The starting design was a 64-residue helical minibinder set against a DNA-binding response regulator from Actinomycetes. All structures and effects described here were computed, not measured.

Target sequence: MSRLLVVEDDPDISLALKLLFSRSGYEVHHARDGRAGLRDAYAEHPDLIVLDVGLPEMDGWQVLERLRDISDVPVLVLTAHGQETDKVRGLRSGADDYLTKPFANAELLARVEALLRRSTSSTSWAAQVYDDGVLHLDPTSRRVFVEGTEVRLTPTEFRLLNTLVRHAGAVLSPNQLLSQAWDDPTGIGQERVKFAVLRLRRKLGWTDPDESPVESVRGFGYRYRRPTTAANAPGGGAGAGPAGTD

Starting binder sequence: SLSEYFAEIRKELGNMVPPDVQAKLSMYMRGIMAAKALGDEKSFAILKERLPEFVEKVKEELKQ

Predicted starting complex, target first:
């Protein structure tokens, strides 16, 4: 039974969310403000946090930033309608996904389910260790190392990186990345990909655009380029990169 | 029925409800339906009482 933490100050909305999630088989814990939300994120060990950023005393974005200091737990942010700067700020602050109000219950539940699936499921293509001498990525343990140093990624960031390296050398469109890393076939909200790539690059130490193995291909998407100096490739005419990972 | 009750509320408020009000109305209605489905009589009663109070507040604000 998955445990959800709902951070929401309105008691009626909080009760309604609790009822909706309980009906779907979730165990629900509620925090009425950001301080309680931070405390309970540590104490209750939730599998996912639903965060309404309209909190009265503490900026909900500050809550998210502090959550990321202590946890990689999936965070779904609920934002007000038409708040484009809030979407950008939330994604920069480490939210895994967002949902604007008003939303359909089916949409809320689908995003929660997808986020929980990212944390626990492995797909057949996601099970194999990837190692090119610079990047080591183990899908079973969800551990990532860059030149031997472990890097902490959220479940979404890990799936994004794994998707890119599984298709090393190929350009993946934002829609392909949403489908495979976010489990979202709609193609809506492609900015999630851009900001996740920016966060991923920063965490991996790949902030120089000319040196980053995660390349932007303007107008087309993103590509992982296998480092040329990191592999002892045989001299016998084999293609560069890890494309032979069956 | 609850669907007739909710439809009456939507008719009373009309088409000019701001998005944040629409979101909160939807949460009340969905919570009431979930409480009924769960057999949670206490939560059902709380939300069933709070919804008309919220509707009256909205109607007063819309008249301004």
């Amino acid at each position: 039974m998955s445990r959800l933490l709902v951070v929401e100050d309105d008691p009626d909305i909080s009760l309604a969310l609790k009822l909706l999630f309980s009906r779907s088989g979730y165990e629900v814990h509620h925090a009425r403000d950001g301080r309680a939300g931070l405390r309970d994120a540590y104490a209750e060990h939730p599998d996912l946090i639903v965060l309404d950023v309209g909190l009265p005393e503490m900026d909900g974005w500050q809550v998210l930033e502090r959550l990321r200091d202590i946890s990689d737990v999936p965070v779904l942010v609920l934002t007000a309608h038409g708040q484009e700067t809030d979407k950008v700020r939330g994604l920069r602050s480490g939210a895994d996904d967002y949902l604007t109000k008003p939303f359909a219950n089916a949409e809320l539940l689908a995003r929660v389910e997808a986020l929980l699936r990212r944390s626990t499921s492995s797909t057949s293509w996601a099970a194999q260790v990837y190692d090119d001498g610079v990047l080591h990525l183990d899908p079973t343990s969800r551990r990532v190392f860059v030149e031997g140093t472990e890097v902490r990624l959220t479940p979404t960031e890990f799936r994004l990186l794994n998707t890119l390296v599984r298709h090393a050398g190929a350009v993946l469109s934002p829609n392909q990345l949403l489908s495979q890393a976010w489990d979202d076939p709609t193609g809506i909200g492609q900015e999630r990909v851009k900001f996740a790539v920016l966060r991923l690059r920063r965490k991996l130490g790949w902030t120089d655009p000319d040196e980053s193995p995660v390349e932007s291909v303007r107008g087309f998407g993103y590509r992982y380029r296998r480092p040329t100096t990191a592999a002892n490739a045989p001299g016998g005419g084999a293609g560069a990169g890890p494309a032979g990972t069956d | 029925s609850l669907s007739e009750y909710f439809a009456e509320i939507r008719k009373e408020l009309g088409n000019m409800v701001p998005p944040d009000v629409q979101a909160k109305l939807s949460m009340y209605m969905r919570g009431i339906m979930a409480a009924k489905a769960l057999g949670d009589e206490k939560s059902f009663a709380i939300l069933k009482e709070r919804l008309p109070e919220f509707v009256e507040k909205v109607k007063e604000e819309l008249k301004q």

The binder rested on its second and third helices. From helix 2, Met27 lay against the target's Ala16, Leu17 and Phe103, while Ala34, Ala35 and Leu38 gathered around the target's Leu19. From helix 3, Ser43, Ile46 and Leu47 met the target's Leu15. Beside this hydrophobic surface, the binder's Lys24 formed a salt bridge with the target's Asp10, and its Tyr28 and Arg50 engaged the target's Asp12.

## Variant 1: alanine 35 to lysine

The binder's Ala35, in helix 2, sat against the target's Leu19. The predicted verdict on lysine was greatly reduced binding. No reliable pose emerged, probably because a long, charged side chain could not fit where a methyl group had met a hydrophobic surface.

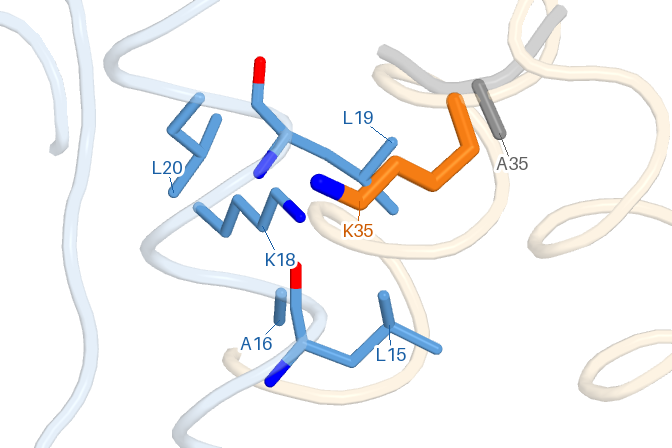
Binder alanine 35 to lysine, laid onto the earlier pose near target Leu15, Ala16 and Leu19, with the old side chain gray, the new one orange and target residues blue. Dashes in these pictures mark polar contacts in a single prediction; a bond that most other predictions lack is treated as absent in the text.

## Variant 2: leucine 38 to isoleucine

The binder's Leu38, late in helix 2, touched the target's Leu19, Ser22 and Arg23. With isoleucine, the binder was predicted to underperform the running best, still the starting design. Ile38 kept only the Arg23 contact. The two side chains are isomers, so shape was the likely cause: isoleucine branches closer to the backbone and no longer reached Leu19.

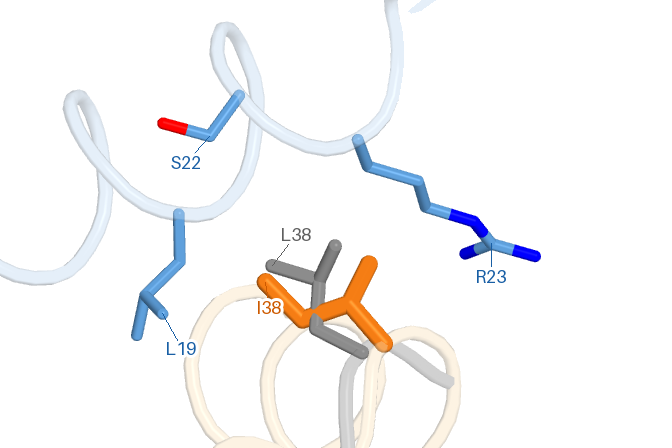
Binder leucine 38 to isoleucine, with target Leu19, Ser22 and Arg23.

## Variant 3: alanine 37 to valine

The binder's Ala37, in helix 2, leaned on the target's Arg23. By the model's reckoning, the valine variant was a weaker binder than the running best. Val37 still touched Arg23, so the contacts offered no explanation, though valine's poorer fit to helical backbones may have contributed.

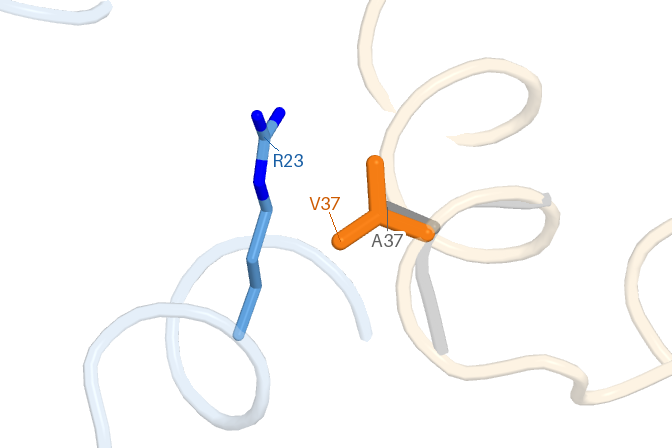
Binder alanine 37 to valine, with target Arg23.

## Variant 4: leucine 38 to glutamine

Glutamine replaced the binder's Leu38, which lay across the target's Leu19, Ser22 and Arg23. The computed verdict was sharply reduced binding, and the binder could not be placed with confidence. Glutamine has enough length, but its polar amide was presumably a poor partner for Leu19. Together with isoleucine, this suggested that both shape and hydrophobicity mattered here.

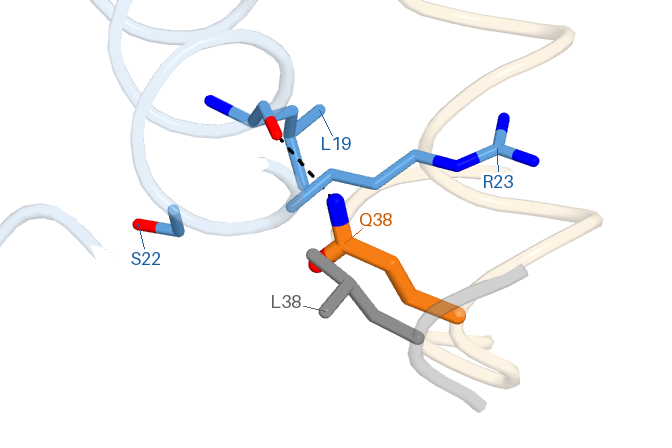
Binder leucine 38 to glutamine, with target Leu19, Ser22 and Arg23.

## Variant 5: isoleucine 46 to tyrosine

The binder's Ile46, in helix 3, contacted the target's Leu15. With tyrosine, the binder was predicted to outperform the running best. Tyr46 kept that contact and also reached the target's Asp12, resting against it and forming a hydrogen bond. A nonpolar ring tipped with a hydroxyl probably suited this boundary between hydrophobic and acidic surface. The substitution was carried forward.

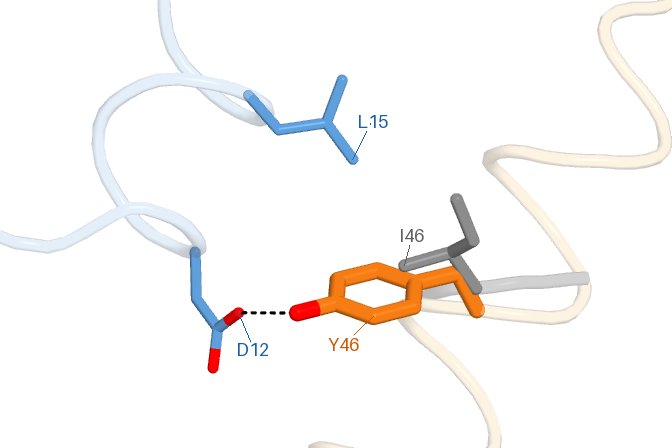
Binder isoleucine 46 to tyrosine, with target Asp12 and Leu15.

## Variant 6: phenylalanine 54 to tryptophan

The binder's Phe54, further along helix 3, had no consistent contact with the target. By the model's reckoning, the tryptophan variant was a stronger binder than the running best. Trp54 also stayed clear of the target, and the binder's Tyr46 stopped packing against the target's Asp12, although their hydrogen bond remained. These contacts did not explain the gain; the larger ring may have steadied the binder's own fold. Trp54 was kept alongside Tyr46.

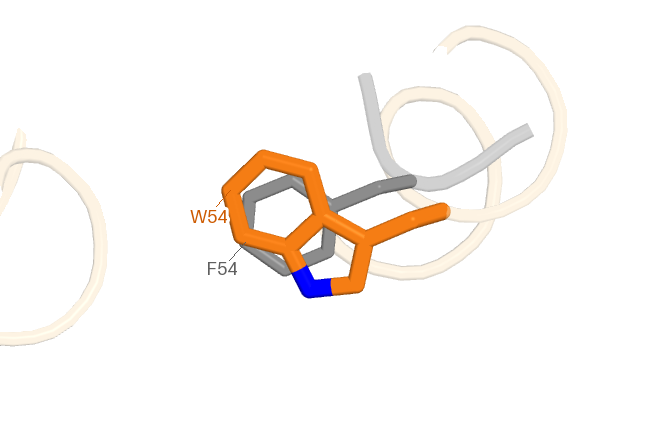
Binder phenylalanine 54 to tryptophan, with no target residue close enough to be drawn.

## Variant 7: glutamine 22 to isoleucine

The binder's Gln22, early in helix 2, only grazed the target's Pro102. The predicted verdict on isoleucine was much reduced binding. Ile22 grazed Pro102 in the same way, leaving the loss unexplained by contacts. One possibility was that branching next to the backbone disturbed this part of the helix.

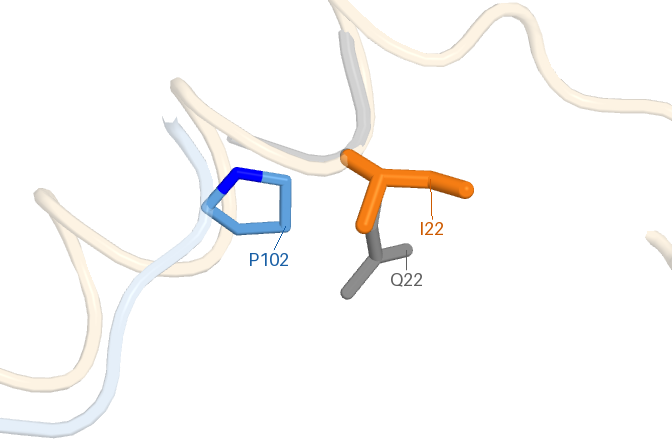
Binder glutamine 22 to isoleucine, with target Pro102.

## Variant 8: leucine 38 to valine

In the running best, the binder's Leu38 bridged the target's Leu19 and Arg23. With valine, the binder was predicted to fall far short of that design. Val38, like isoleucine before it, held Arg23 but lost Leu19. All the replacements at this position pointed to a need for a hydrophobic side chain with leucine's reach.

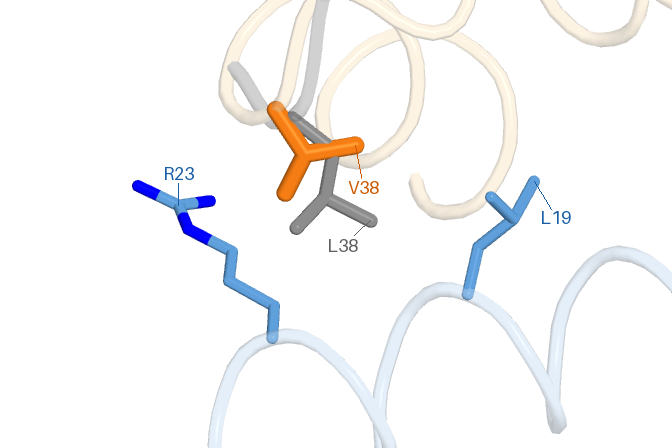
Binder leucine 38 to valine, with target Leu19 and Arg23.

## Variant 9: serine 43 to lysine

The binder's Ser43, early in helix 3, nestled against the target's Leu19. By the model's reckoning, the lysine variant was a far weaker binder than the running best. It yielded no dependable pose. Lysine was probably too large for the space, and its charge would have been costly to bury beside leucine.

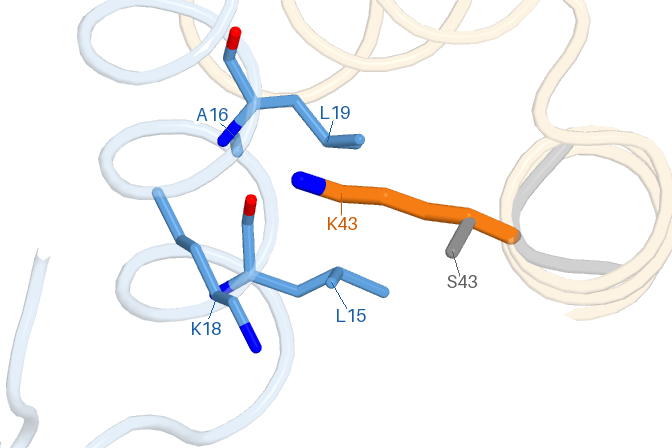
Binder serine 43 to lysine, laid onto the earlier pose near target Leu15, Ala16, Lys18 and Leu19.

## Variant 10: arginine 30 to isoleucine

In the running best, the binder's Arg30, midway along helix 2, touched the target's Leu20, Ala104 and Asn105 and hydrogen-bonded to the backbone of its Phe103. The computed verdict on isoleucine was improved binding. Ile30 retained only the contacts with Leu20 and Asn105. A compact hydrophobic side chain may have suited Leu20 better than a flexible, charged one, enough to outweigh the lost hydrogen bond. Ile30 joined Tyr46 and Trp54 in the running best.

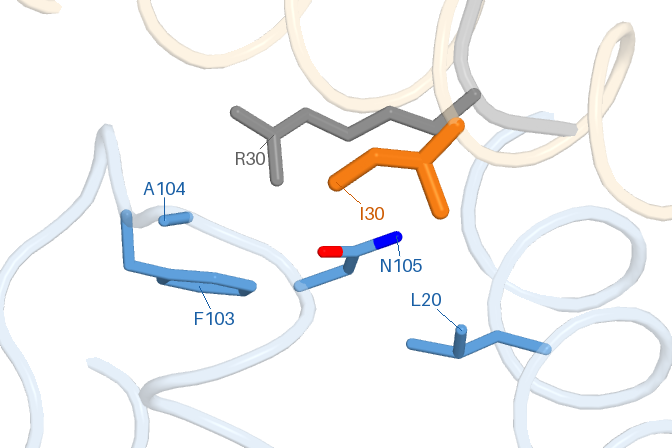
Binder arginine 30 to isoleucine, with target Leu20, Phe103, Ala104 and Asn105.

## Variant 11: serine 26 to asparagine

The binder's Ser26, in helix 2, made no lasting contact with the target. With asparagine, the binder was predicted to perform like the running best. Asn26 met the target's Pro102 and hydrogen-bonded to the backbone of its Phe103, but the binder's Met27 lost touch with the target's Ala16. Gain and loss may have cancelled, and the substitution was not kept.

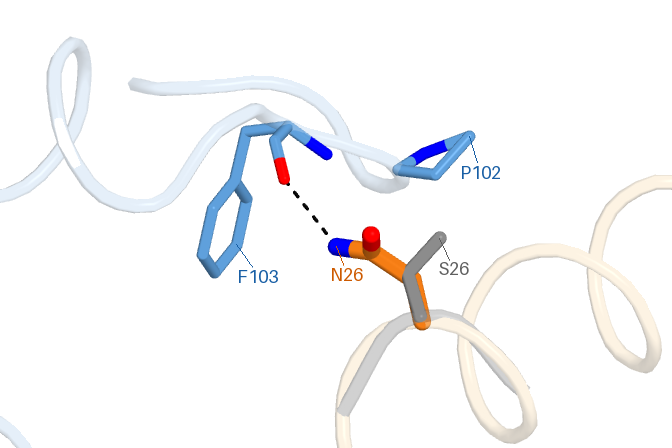
Binder serine 26 to asparagine, with target Pro102 and Phe103.

## Variant 12: proline 19 to leucine

The binder's Pro19, at the start of helix 2, rested on the target's His81. By the model's reckoning, the leucine variant was about as good a binder as the running best. Leu19 of the binder left His81 and merely brushed the target's Pro102, suggesting that the His81 contact contributed little. Proline stayed.

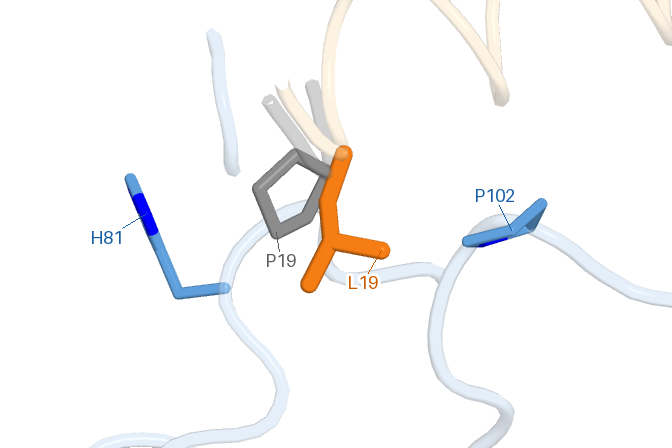
Binder proline 19 to leucine, with target His81 and Pro102.

## Variant 13: proline 18 to valine

The binder's Pro18, in the loop before helix 2, had no regular partner on the target. The predicted verdict on valine was essentially unchanged binding. Val18 found no partner either, so this position probably lay outside the working interface. The running best stood.

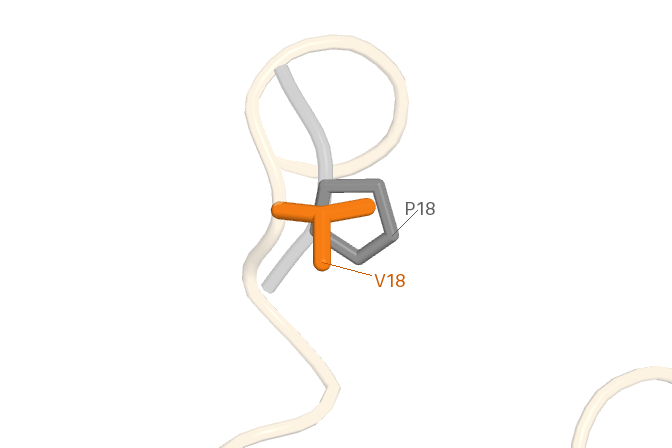
Binder proline 18 to valine, with no target residue near enough to be shown.

## Variant 14: alanine 23 to methionine

The binder's Ala23, in helix 2, sat against the target's Lys101 and Pro102. With methionine, the binder was predicted to roughly match the running best. Met23 touched the same residues, so there appeared to be room for a longer side chain but nothing further to gain from it. Alanine was retained.

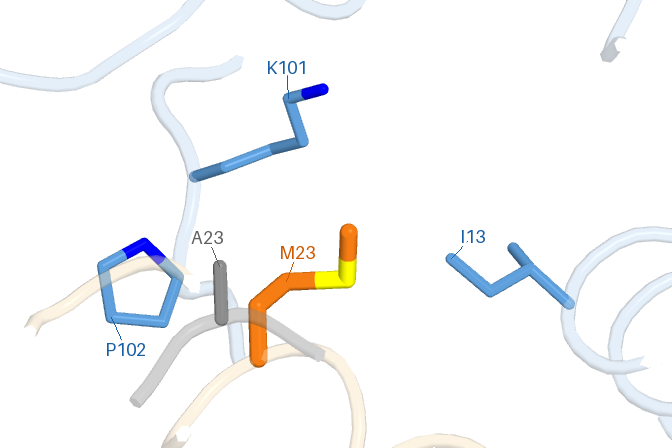
Binder alanine 23 to methionine, with target Ile13, Lys101 and Pro102.

## Variant 15: serine 43 to isoleucine

In the running best, the binder's Ser43 touched the target's Leu15 and Leu19. By the model's reckoning, the isoleucine variant was a much weaker binder, and its placement was uncertain. Since a hydrophobic replacement fared badly just as charged lysine had, size was the likelier problem at this position.

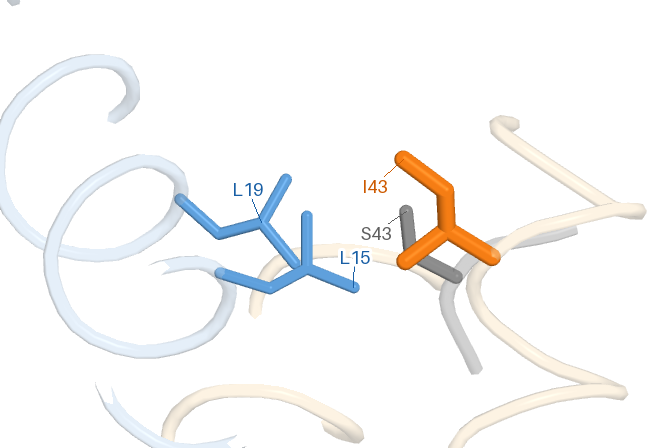
Binder serine 43 to isoleucine, with target Leu15 and Leu19.

## Variant 16: alanine 34 to leucine

The binder's Ala34, in helix 2, lay against the target's Leu19. The computed verdict on leucine was greatly reduced binding. Leu34 reached the target's Leu19, Leu20 and Arg23, but its neighbours paid for it: the binder's Ile30 lost Leu20, Ala35 lost Leu19 and Ala37 lost Arg23. The bulkier side chain probably propped the helix away from the target.

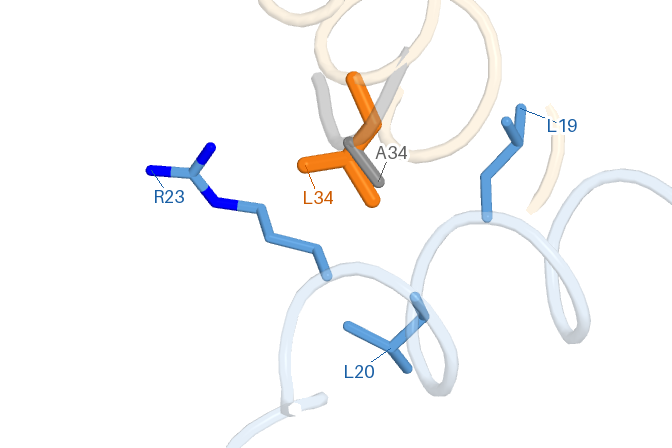
Binder alanine 34 to leucine, with target Leu19, Leu20 and Arg23.

## Variant 17: glutamine 22 to leucine

Leucine replaced the binder's Gln22, which just skimmed the target's Pro102. The binder was predicted to perform about like the running best, and glutamine stayed. Leu22 made the same faint contact. Leucine is hydrophobic too, so isoleucine's earlier penalty more likely came from its branching, though the two were tested in slightly different backgrounds.

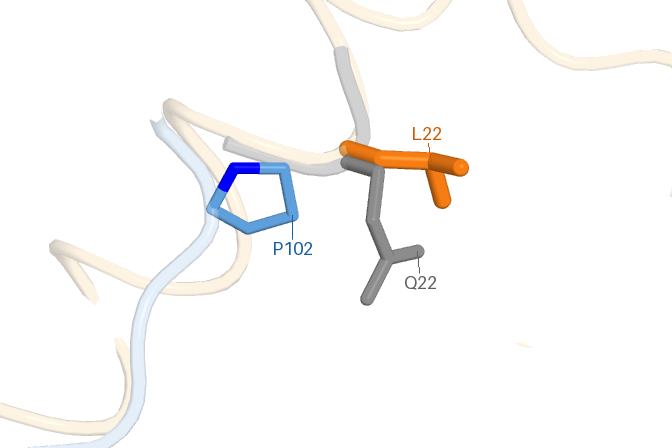
Binder glutamine 22 to leucine, with target Pro102.

## The final design

The best design overall was variant 10, combining isoleucine 46 to tyrosine, phenylalanine 54 to tryptophan and arginine 30 to isoleucine. It was predicted to bind far better than the starting design, with a confidently modelled interface.

Final binder sequence: SLSEYFAEIRKELGNMVPPDVQAKLSMYMIGIMAAKALGDEKSFAYLKERLPEWVEKVKEELKQ

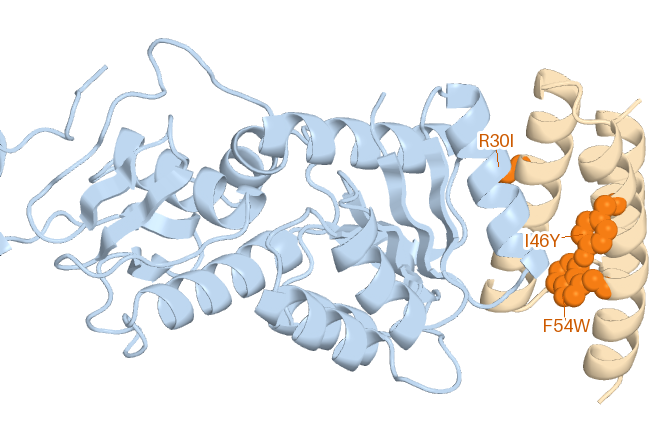
The whole final complex, with the target pale blue, the binder pale orange and the side chains that differ from the start as orange spheres.

## What this target wants

The predictions favored a close fit around the target's Leu15, Leu19 and Arg23. That meant small side chains at binder positions 34, 35, 37 and 43, and leucine at 38 to reach Leu19. They also favored hydrophobic isoleucine at 30 beside the target's Leu20, tyrosine at 46 to span the target's Leu15 and Asp12, and tryptophan at 54, presumably acting indirectly.

The binder's Met27 covered the hydrophobic patch around the target's Phe103, while Lys24, Tyr28 and Arg50 supplied polar partners for the target's Asp10 and Asp12. None of these was varied, so their importance was inferred from the pose alone. Binder positions 18, 19, 23 and 26 tolerated the substitutions tried, without benefit.

The predictions argued against added bulk or charge in the tight spaces around the target's Leu19, against polar or beta-branched replacements at binder position 38, and against isoleucine at binder position 22. New contacts were not enough to earn a better prediction when they displaced those of neighbouring residues.